# A nanobody against a 4-vinyl reductase domain protein

The surface covered by the nanobody was a mostly helical patch on a 4-vinyl reductase (4VR) domain-containing protein from Chloroflexota, where hydrophobic side chains lay among charged ones. All structures and outcomes described here are a model's predictions, plausible but untested by experiment.

Target sequence: MSEIVSEPQATAKAFRTFLLGLDDVIGAHGTAMLLRRAGIAQYIGNYPPSTEERNGYLLRYFSRVILEMFDIYGAMGARAIMQRVGRAQASRGLEESASLVIFARAAMKLMPIQQRVAMVLERSGRALQDQIDVVVRTSKNQDHFFVEMQHCPYCIDWKHTAPVCFAMIGFLHRVLQRATGGTETIEEIECCAQGAAVCKYRITLNPE

Starting nanobody: EVQLVESGGGLVQAGGSLRLSCVASGINISNHWMAWYRQPPGNERDWVATIWGDTANYADSVKGRFTVSRDNAKNTLYLQMNSLEPEDTATYYCWDYDKDIWGQGTLVTVSS

The predicted pose of the binder on its target:
């Protein structure tokens, strides 16, 4: 017959951070509305603790909330909101996570910009893998850096004609801000919602 | 108490080799992002190499000549320096990126 297969999950902390990021952008009432529509109203007024346990915080909860956001605000509204949510998630991580506090180290300025960016992306990918059941790989060529995510929480179990992972774009801009001065362009060039095997982001440094 | 202690510096002729060691105590560096920096006499500290897991990166001026490595059982970071040139003369520092801790440094002098 069938066997029980463990779905990809986030830690309590990672799911809490997503919900708080929503609160930061659309307020607690807006978040509560999305949770009701997504079928996870049990979290209204009862956000997960800031802990590392994976106790049923499924990745499809993230994508279900985003799907409902597209329904309410349309594609353009969802894009604007989710980029801000992604920035808020990164900001909370940079202030609260020992894994990401290193981006503020003075010694980092002693490196060339290419090495700073590579370090930030690799460390951020490791931090994501620690908190979310994803596989993150980073790479680069002469002109670009790339981030690939398998089991992306923002588009898992969801179909769309265009890339939808705007929160990850906002997240990446925020973690790169100190390394680059915020001049980079980030584009999702492959998305699992479109049927791709991974979500892939292309980062271009624009030294203006 | 947490500290990093560099050793292995000294006087060497151009073209020679040295191996620097950085022994960590009070912390386990096996999962840390570690780096070597150097400060030439009268100049600012320059980045030399970084290592995290199996990935190492090098400044262009030392690429192909220097190799960073780590022995987790000895809690020690290494810098193998080959084909040394007079411009490699500097005090070399070990740095733990995760803990923001510097060693005291070890002097390398390369004579012509």
């Amino acid at each position: 017959m069938s066997e029980i297969v463990s779905e990809p999950q986030a830690t309590a902390k990672a799911f809490r951070t997503f919900l708080l990021g929503l609160d930061d952008v659309i307020g607690a009432h807006g978040t509560a509305m999305l949770l009701r529509r997504a079928g996870i109203a049990q979290y209204i007024g009862n956000y997960p603790p800031s802990t590392e346990e994976r106790n049923g915080y499924l990745l499809r909860y993230f994508s279900r909330v985003i799907l409902e956001m597209f329904d309410i605000y349309g594609a353009m509204g969802a894009r604007a909101i989710m980029q801000r949510v992604g920035r808020a998630q990164a900001s909370r991580g940079l202030e609260e996570s020992a894994s990401l506090v290193i981006f503020a180290r003075a010694a980092m300025k002693l490196m060339p910009i290419q090495q700073r960016v590579a370090m930030v992306l690799e460390r951020s990918g490791r931090a994501l893998q620690d908190q979310i059941d994803v596989v993150v790989r980073t790479s680069k060529n002469q002109d670009h850096f790339f981030v690939e995510m398998q089991h992306c929480p923002y588009c898992i179990d969801w179909k769309h004609t265009a890339p939808v992972c705007f929160a990850m774009i906002g997240f990446l801009h925020r973690v790169l801000q100190r390394a680059t001065g915020g001049t980079e362009t980030i584009e999702e060039i492959e998305c699992c919602a479109q049927g791709a095997a991974v979500c892939k982001y292309r980062i271009t440094l624009n030294p203006e | 108490e947490v500290q990093l202690v560099e050793s292995g510096g000294g006087l060497v002729q151009a073209g020679g080799s040295l191996r620097l060691s950085c022994v960590a105590s009070g912390i386990n560096i096996s999962n840390h992002w570690m780096a070597w920096y150097r400060q030439p006499p009268g100049n600012e500290r320059d980045w030399v190499a970084t290592i995290w897991g199996d990935t190492a990166n090098y400044a262009d001026s030392v690429k192909g000549r220097f190799t960073v490595s780590r022995d987790n059982a000895k809690n020690t970071l290494y810098l193998q320096m080959n084909s040394l040139e007079p411009e490699d003369t500097a005090t070399y520092y070990c740095w733990d990126y995760d803990k923001d801790i510097w060693g005291q440094g070890t002097l390398v002098t390369v004579s012509s």

Residues are numbered sequentially along each chain, not by an antibody scheme, and CDR1 to CDR3 are the nanobody's binding loops. Each design was built on and compared with the best one so far, called the template.

## The aromatic centre and its polar rim

With glycine in place of the nanobody's Trp33 (CDR1), phenylalanine in place of Trp52 (CDR2) and arginine in place of Tyr97 (CDR3), predicted binding went down sharply. Trp33 had rested on the target's Met119 and Glu122, and Trp52 on its Glu122, Arg123 and Arg126. Tyr97 had covered the target's Ile102, Met108 and Met119 while hydrogen bonding through the backbone to its Arg105. The new design had no reliable bound position. Losing aromatic surface and bringing a charge to a greasy patch could both have contributed.

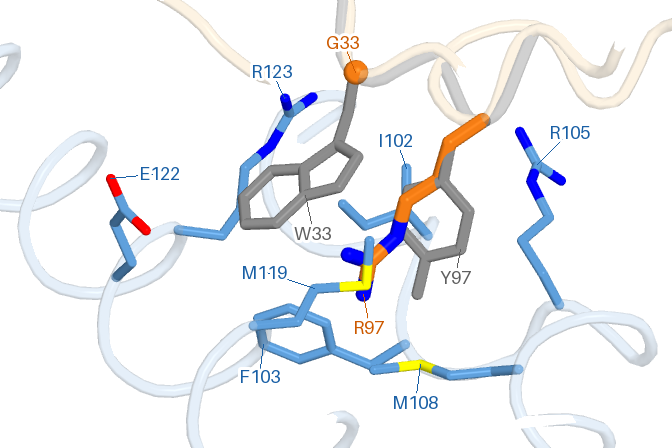
Arginine at 97 and glycine at 33, overlaid on the template's pose near the target's Ile102, Met108 and Met119, with old side chains gray, new ones orange and target residues blue. Dashes in these pictures mark polar contacts in a single prediction; the text goes by what most predictions agree on, which may be fewer bonds.

Given serine in place of Asn57 (CDR2), glutamate in place of Asp98 and isoleucine in place of Lys99 (both CDR3), modelled binding rose greatly. Ser57 hydrogen bonded to the target's Gln115, where asparagine had only made packing contact. Glu98 kept the salt bridge to the target's Arg123 and the backbone bond to its Arg105. Ile99, like lysine, merely grazed that Arg105, but removing a positive charge there may have eased repulsion. Nearby, the nanobody's Trp33, Thr50 and Trp52 gained the target's Ile102, Met119 and Ala118 respectively, although Trp52 left Arg126. The three replacements, whose separate contributions were unknown, entered the template together.

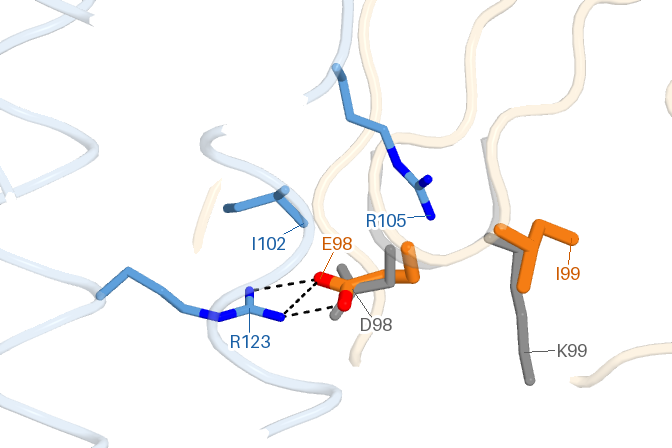
Glutamate at 98 and isoleucine at 99, with the target's Ile102, Arg105 and Arg123.

Glutamate in place of Asp54 (CDR2), lysine in place of Ile99 and tyrosine in place of Asp100 (CDR3) rendered the nanobody far less potent at binding in the model. Asp54 had made no lasting contact, but Asp100 had formed a salt bridge with the target's Arg105. No dependable pose emerged. Removing an acid and restoring a base beside that arginine may have been unfavorable.

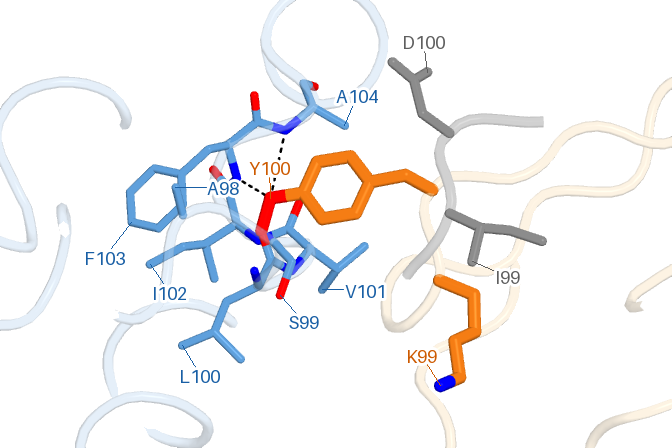
Tyrosine at 100 and lysine at 99, with the target's stretch from Ala98 to Ala104.

## CDR3 against the target's Arg105 and Ala107

Threonine in place of Asn28, leucine in place of Ile29 (both CDR1) and tyrosine in place of Trp95 (CDR3) together helped predicted binding. Neither CDR1 position held a steady contact before or after. Tryptophan had leaned on the target's Arg105 and Ala107, whereas the smaller tyrosine kept only Ala107. The nanobody's Asp100 also lost its salt bridge, and its Trp52 left the target's Ala118, so the contacts did not explain the gain. This design became the template.

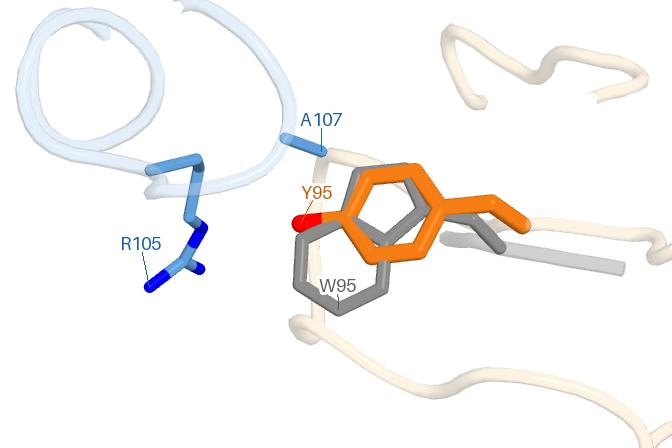
Tyrosine replacing tryptophan at 95, beside the target's Arg105 and Ala107.

With phenylalanine in place of Tyr95, threonine in place of Tyr97 and leucine in place of Ile99, all in CDR3, expected binding went down steeply. The model could not place this design with confidence. The replacements at 95 and 99 were conservative, so suspicion fell on Thr97, probably too short to span the target's Ile102, Met108, Met111 and Met119 as the template's tyrosine did.

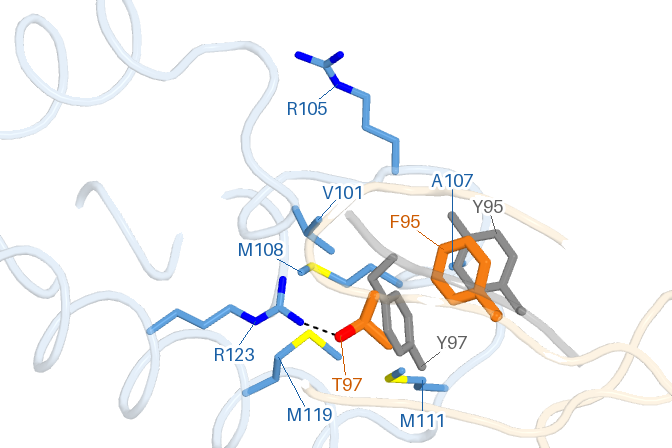
Threonine at 97 and phenylalanine at 95, with the target's Ala107, Met108, Met111 and Met119.

Given tyrosine in place of Trp52, phenylalanine in place of Tyr97 and leucine in place of Asp100, computed binding dropped a long way. Each new side chain kept its predecessor's packing partners, but the nanobody's residues 97 and 98 both lost their backbone hydrogen bonds to the target's Arg105. Because those bonds came from the main chain, their loss suggested a subtle shift of CDR3, which could not be traced to one replacement.

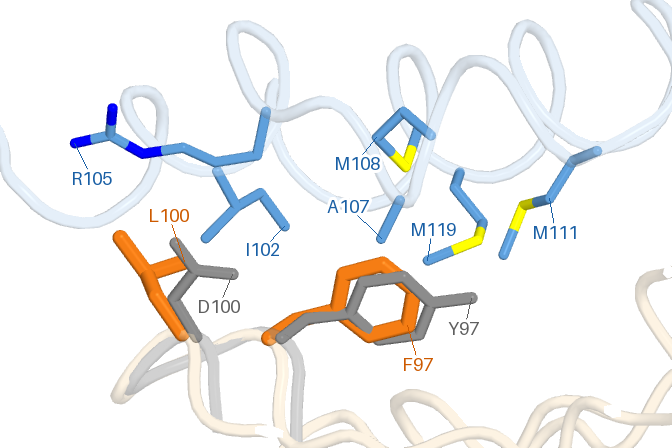
Phenylalanine at 97 and leucine at 100, with the target's Ile102, Arg105, Met108 and Met119.

## CDR2 and the flanks of CDR3

Isoleucine in place of Ala56 (CDR2) rendered the nanobody more potent at binding, as predicted by the model. Neither side chain touched the target steadily, but the nanobody's Trp52 regained the target's Ala118. The branched residue may have acted indirectly by steadying the loop, and it was carried into the template.

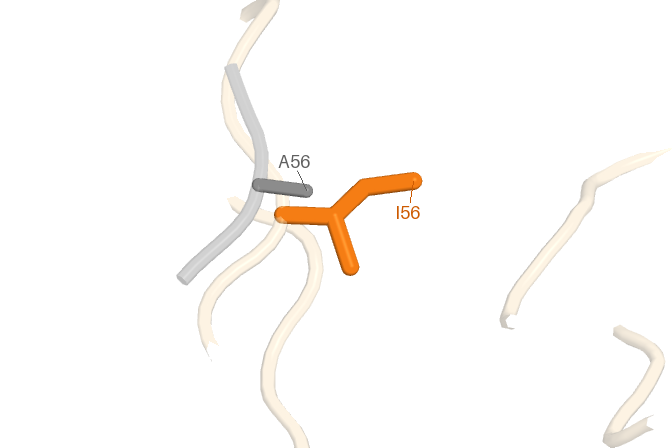
Isoleucine replacing alanine at 56, with no target residue close enough to show.

Threonine in place of Tyr95, evaluated alone, hurt predicted binding. The short side chain no longer reached the target's Ala107. The nanobody's Tyr97 took up that contact but gave up the target's Met111, which suggested that the ring at 95 had also helped position its neighbour.

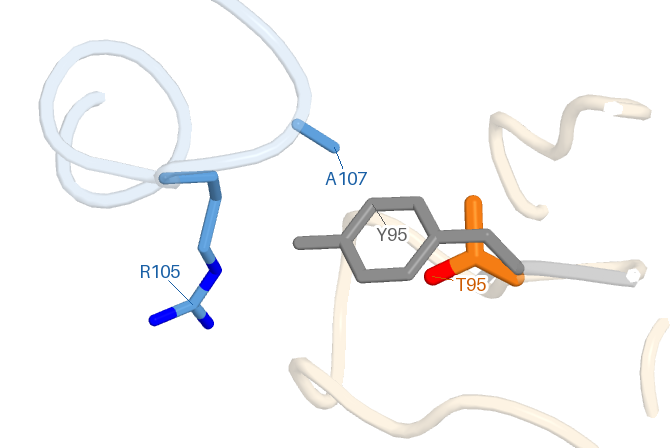
Threonine replacing tyrosine at 95, near the target's Arg105 and Ala107.

With tryptophan back in place of Tyr95, modelled binding also went down. The larger ring added the target's Arg105 to its contact with Ala107, and the nanobody's Trp33 reached the target's Arg126. Extra contacts thus did not guarantee a better design. With both a smaller and a larger residue faring worse, tyrosine appeared to offer the better fit.

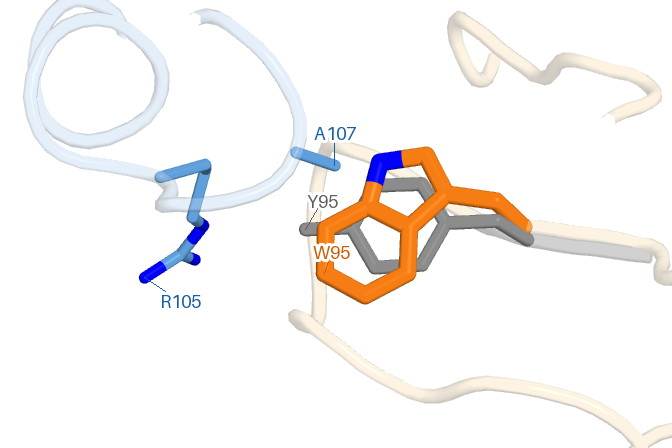
Tryptophan replacing tyrosine at 95, beside the target's Arg105 and Ala107.

Given phenylalanine in place of Thr50, glutamine in place of Gly53 (both CDR2) and tryptophan in place of Tyr95, expected binding dropped heavily. Phe50 stayed on the target's Met119, Gln53 hydrogen bonded to its Arg126, and Trp95 spread over its Arg105, Ala107 and Met108. However, the nanobody's Trp52 traded the target's Ala118 and Met119 for Arg126, and Tyr97 lost the target's Met111. The added bulk may have pushed these rings off their hydrophobic partners.

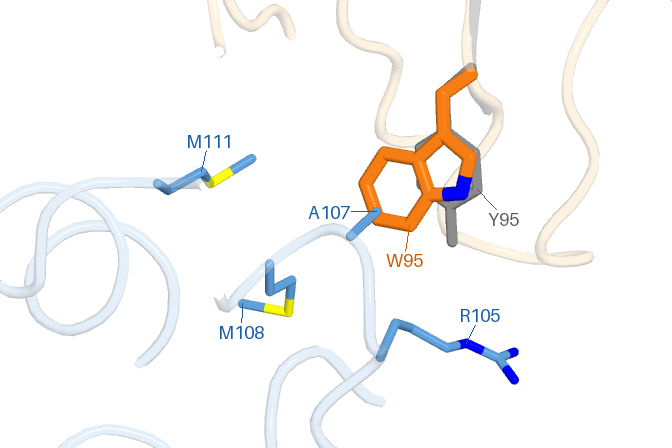
Tryptophan at 95, with the target's Arg105, Ala107, Met108 and Met111.

Glutamate in place of Ile99 rendered the nanobody less potent at binding in the calculations. An acid might seem suited to the target's Arg105, but it only brushed that residue, as isoleucine had, and formed no salt bridge. The nanobody's Trp52 also slipped off the target's Ala118, for reasons the contacts left unclear.

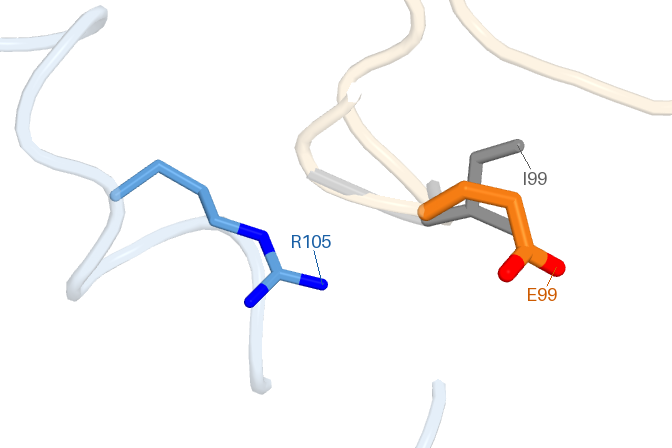
Glutamate replacing isoleucine at 99, near the target's Arg105.

## Around the target's Met119 and Arg123

Glutamine in place of Trp33, valine in place of Tyr95 and glutamine in place of Asp100 together hurt predicted binding severely. In the template, Trp33 lay across the target's Ile102, Met119, Glu122 and Arg123, Tyr95 on its Ala107 and Asp100 on its Arg105. No convincing complex was found, plausibly because two rings had gone at once.

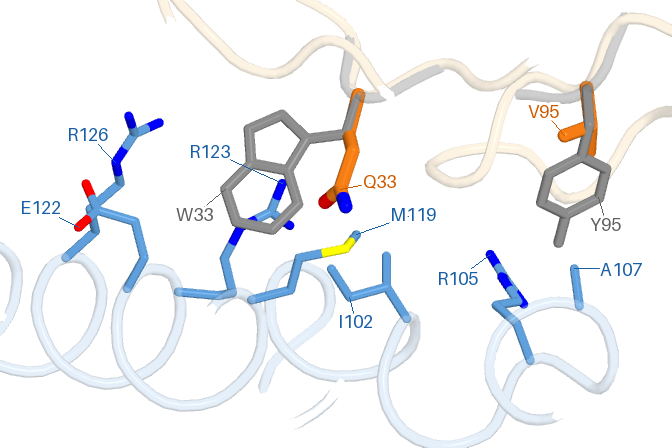
Glutamine at 33 and valine at 95, overlaid on the template's pose near the target's Ile102, Ala107, Met119 and Glu122.

With tyrosine in place of Gly53, threonine in place of Ser57 and valine in place of Tyr97, computed binding went far down. Tyr53 settled against the target's Arg126, and Thr57 preserved the hydrogen bond to its Gln115. Val97 kept the backbone bond but lost all of tyrosine's hydrophobic packing, the likeliest cause. The nanobody's Trp33 picked up the target's Phe103 and Met108 while leaving Glu122, evidently without making up the loss.

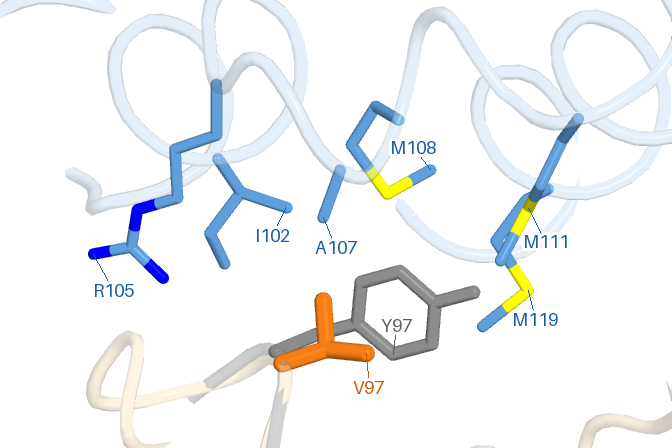
Valine replacing tyrosine at 97, with the target's Ile102, Met108, Met111 and Met119.

Given arginine in place of Trp33 and nothing else, predicted binding dropped sharply. Although arginine could in principle pair with the target's Glu122, no trustworthy pose remained. The site probably needed a broad ring against the target's Ile102 and Met119, and the target's Arg123 may have repelled the new charge.

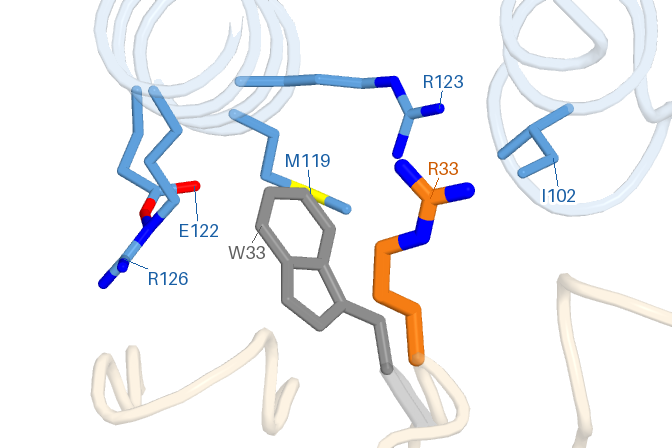
Arginine replacing tryptophan at 33, with the target's Ile102, Met119, Glu122, Arg123 and Arg126.

Asparagine in place of Ser57, asparagine in place of Tyr97 and glutamine in place of Glu98 rendered the nanobody much less potent at binding in the model. Asn57 lost the hydrogen bond to the target's Gln115, Asn97 abandoned the hydrophobic patch, and neutral Gln98 could not form the salt bridge to the target's Arg123. The backbone bonds to the target's Arg105 survived but were apparently not enough.

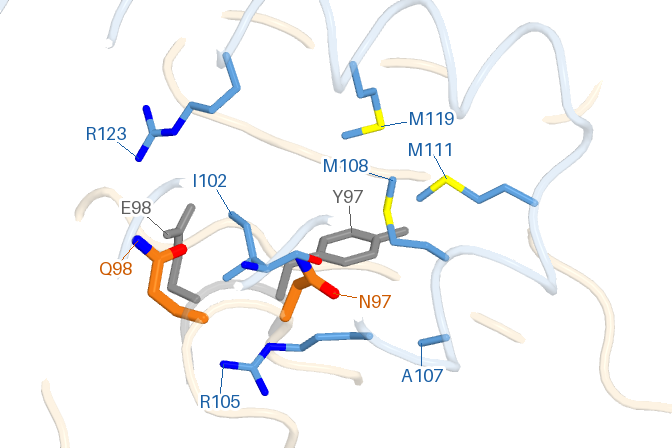
Asparagine at 97 and glutamine at 98, with the target's Arg105, Met108, Met119 and Arg123.

## The interface as a whole

The best design overall was the template carrying Thr28, Leu29, Ile56, Ser57, Tyr95, Glu98 and Ile99. Its interface was modelled confidently, and its predicted binding was far better than that of the starting nanobody.

Best sequence: EVQLVESGGGLVQAGGSLRLSCVASGITLSNHWMAWYRQPPGNERDWVATIWGDTISYADSVKGRFTVSRDNAKNTLYLQMNSLEPEDTATYYCYDYEIDIWGQGTLVTVSS

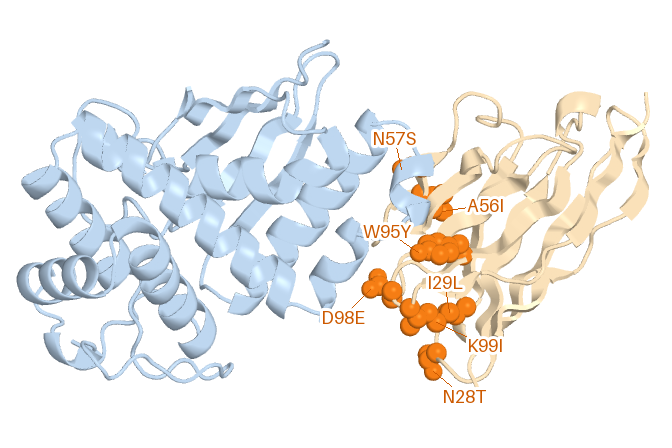
The whole final complex, with the target pale blue, the nanobody pale orange and side chains that differ from the start as orange spheres.

The predictions favored a nanobody with an aromatic centre: Trp33 and Trp52 over the target's Met119 and Glu122, Tyr97 on its Ile102 and methionines, and Tyr95 on its Ala107. Single replacements supported Trp33 and Tyr95, while Trp52 and Tyr97 were changed only alongside other residues. The unchanged framework residues Tyr37, Trp47 and Trp102 covered the target's surface from Ala107 to Gln115.

At the rim, the model favored an acid at nanobody position 98 facing the target's Arg123, a small hydrogen-bonding residue at 57 facing its Gln115, and intact CDR3 backbone bonds to its Arg105. Isoleucine was preferred at nanobody positions 56 and 99 despite little direct contact. The predictions argued against small or charged residues in the aromatic centre, tryptophan at 95 and charge at 99. Less directly, they also argued against extra bulk at 50 or 53 and giving up Asp100.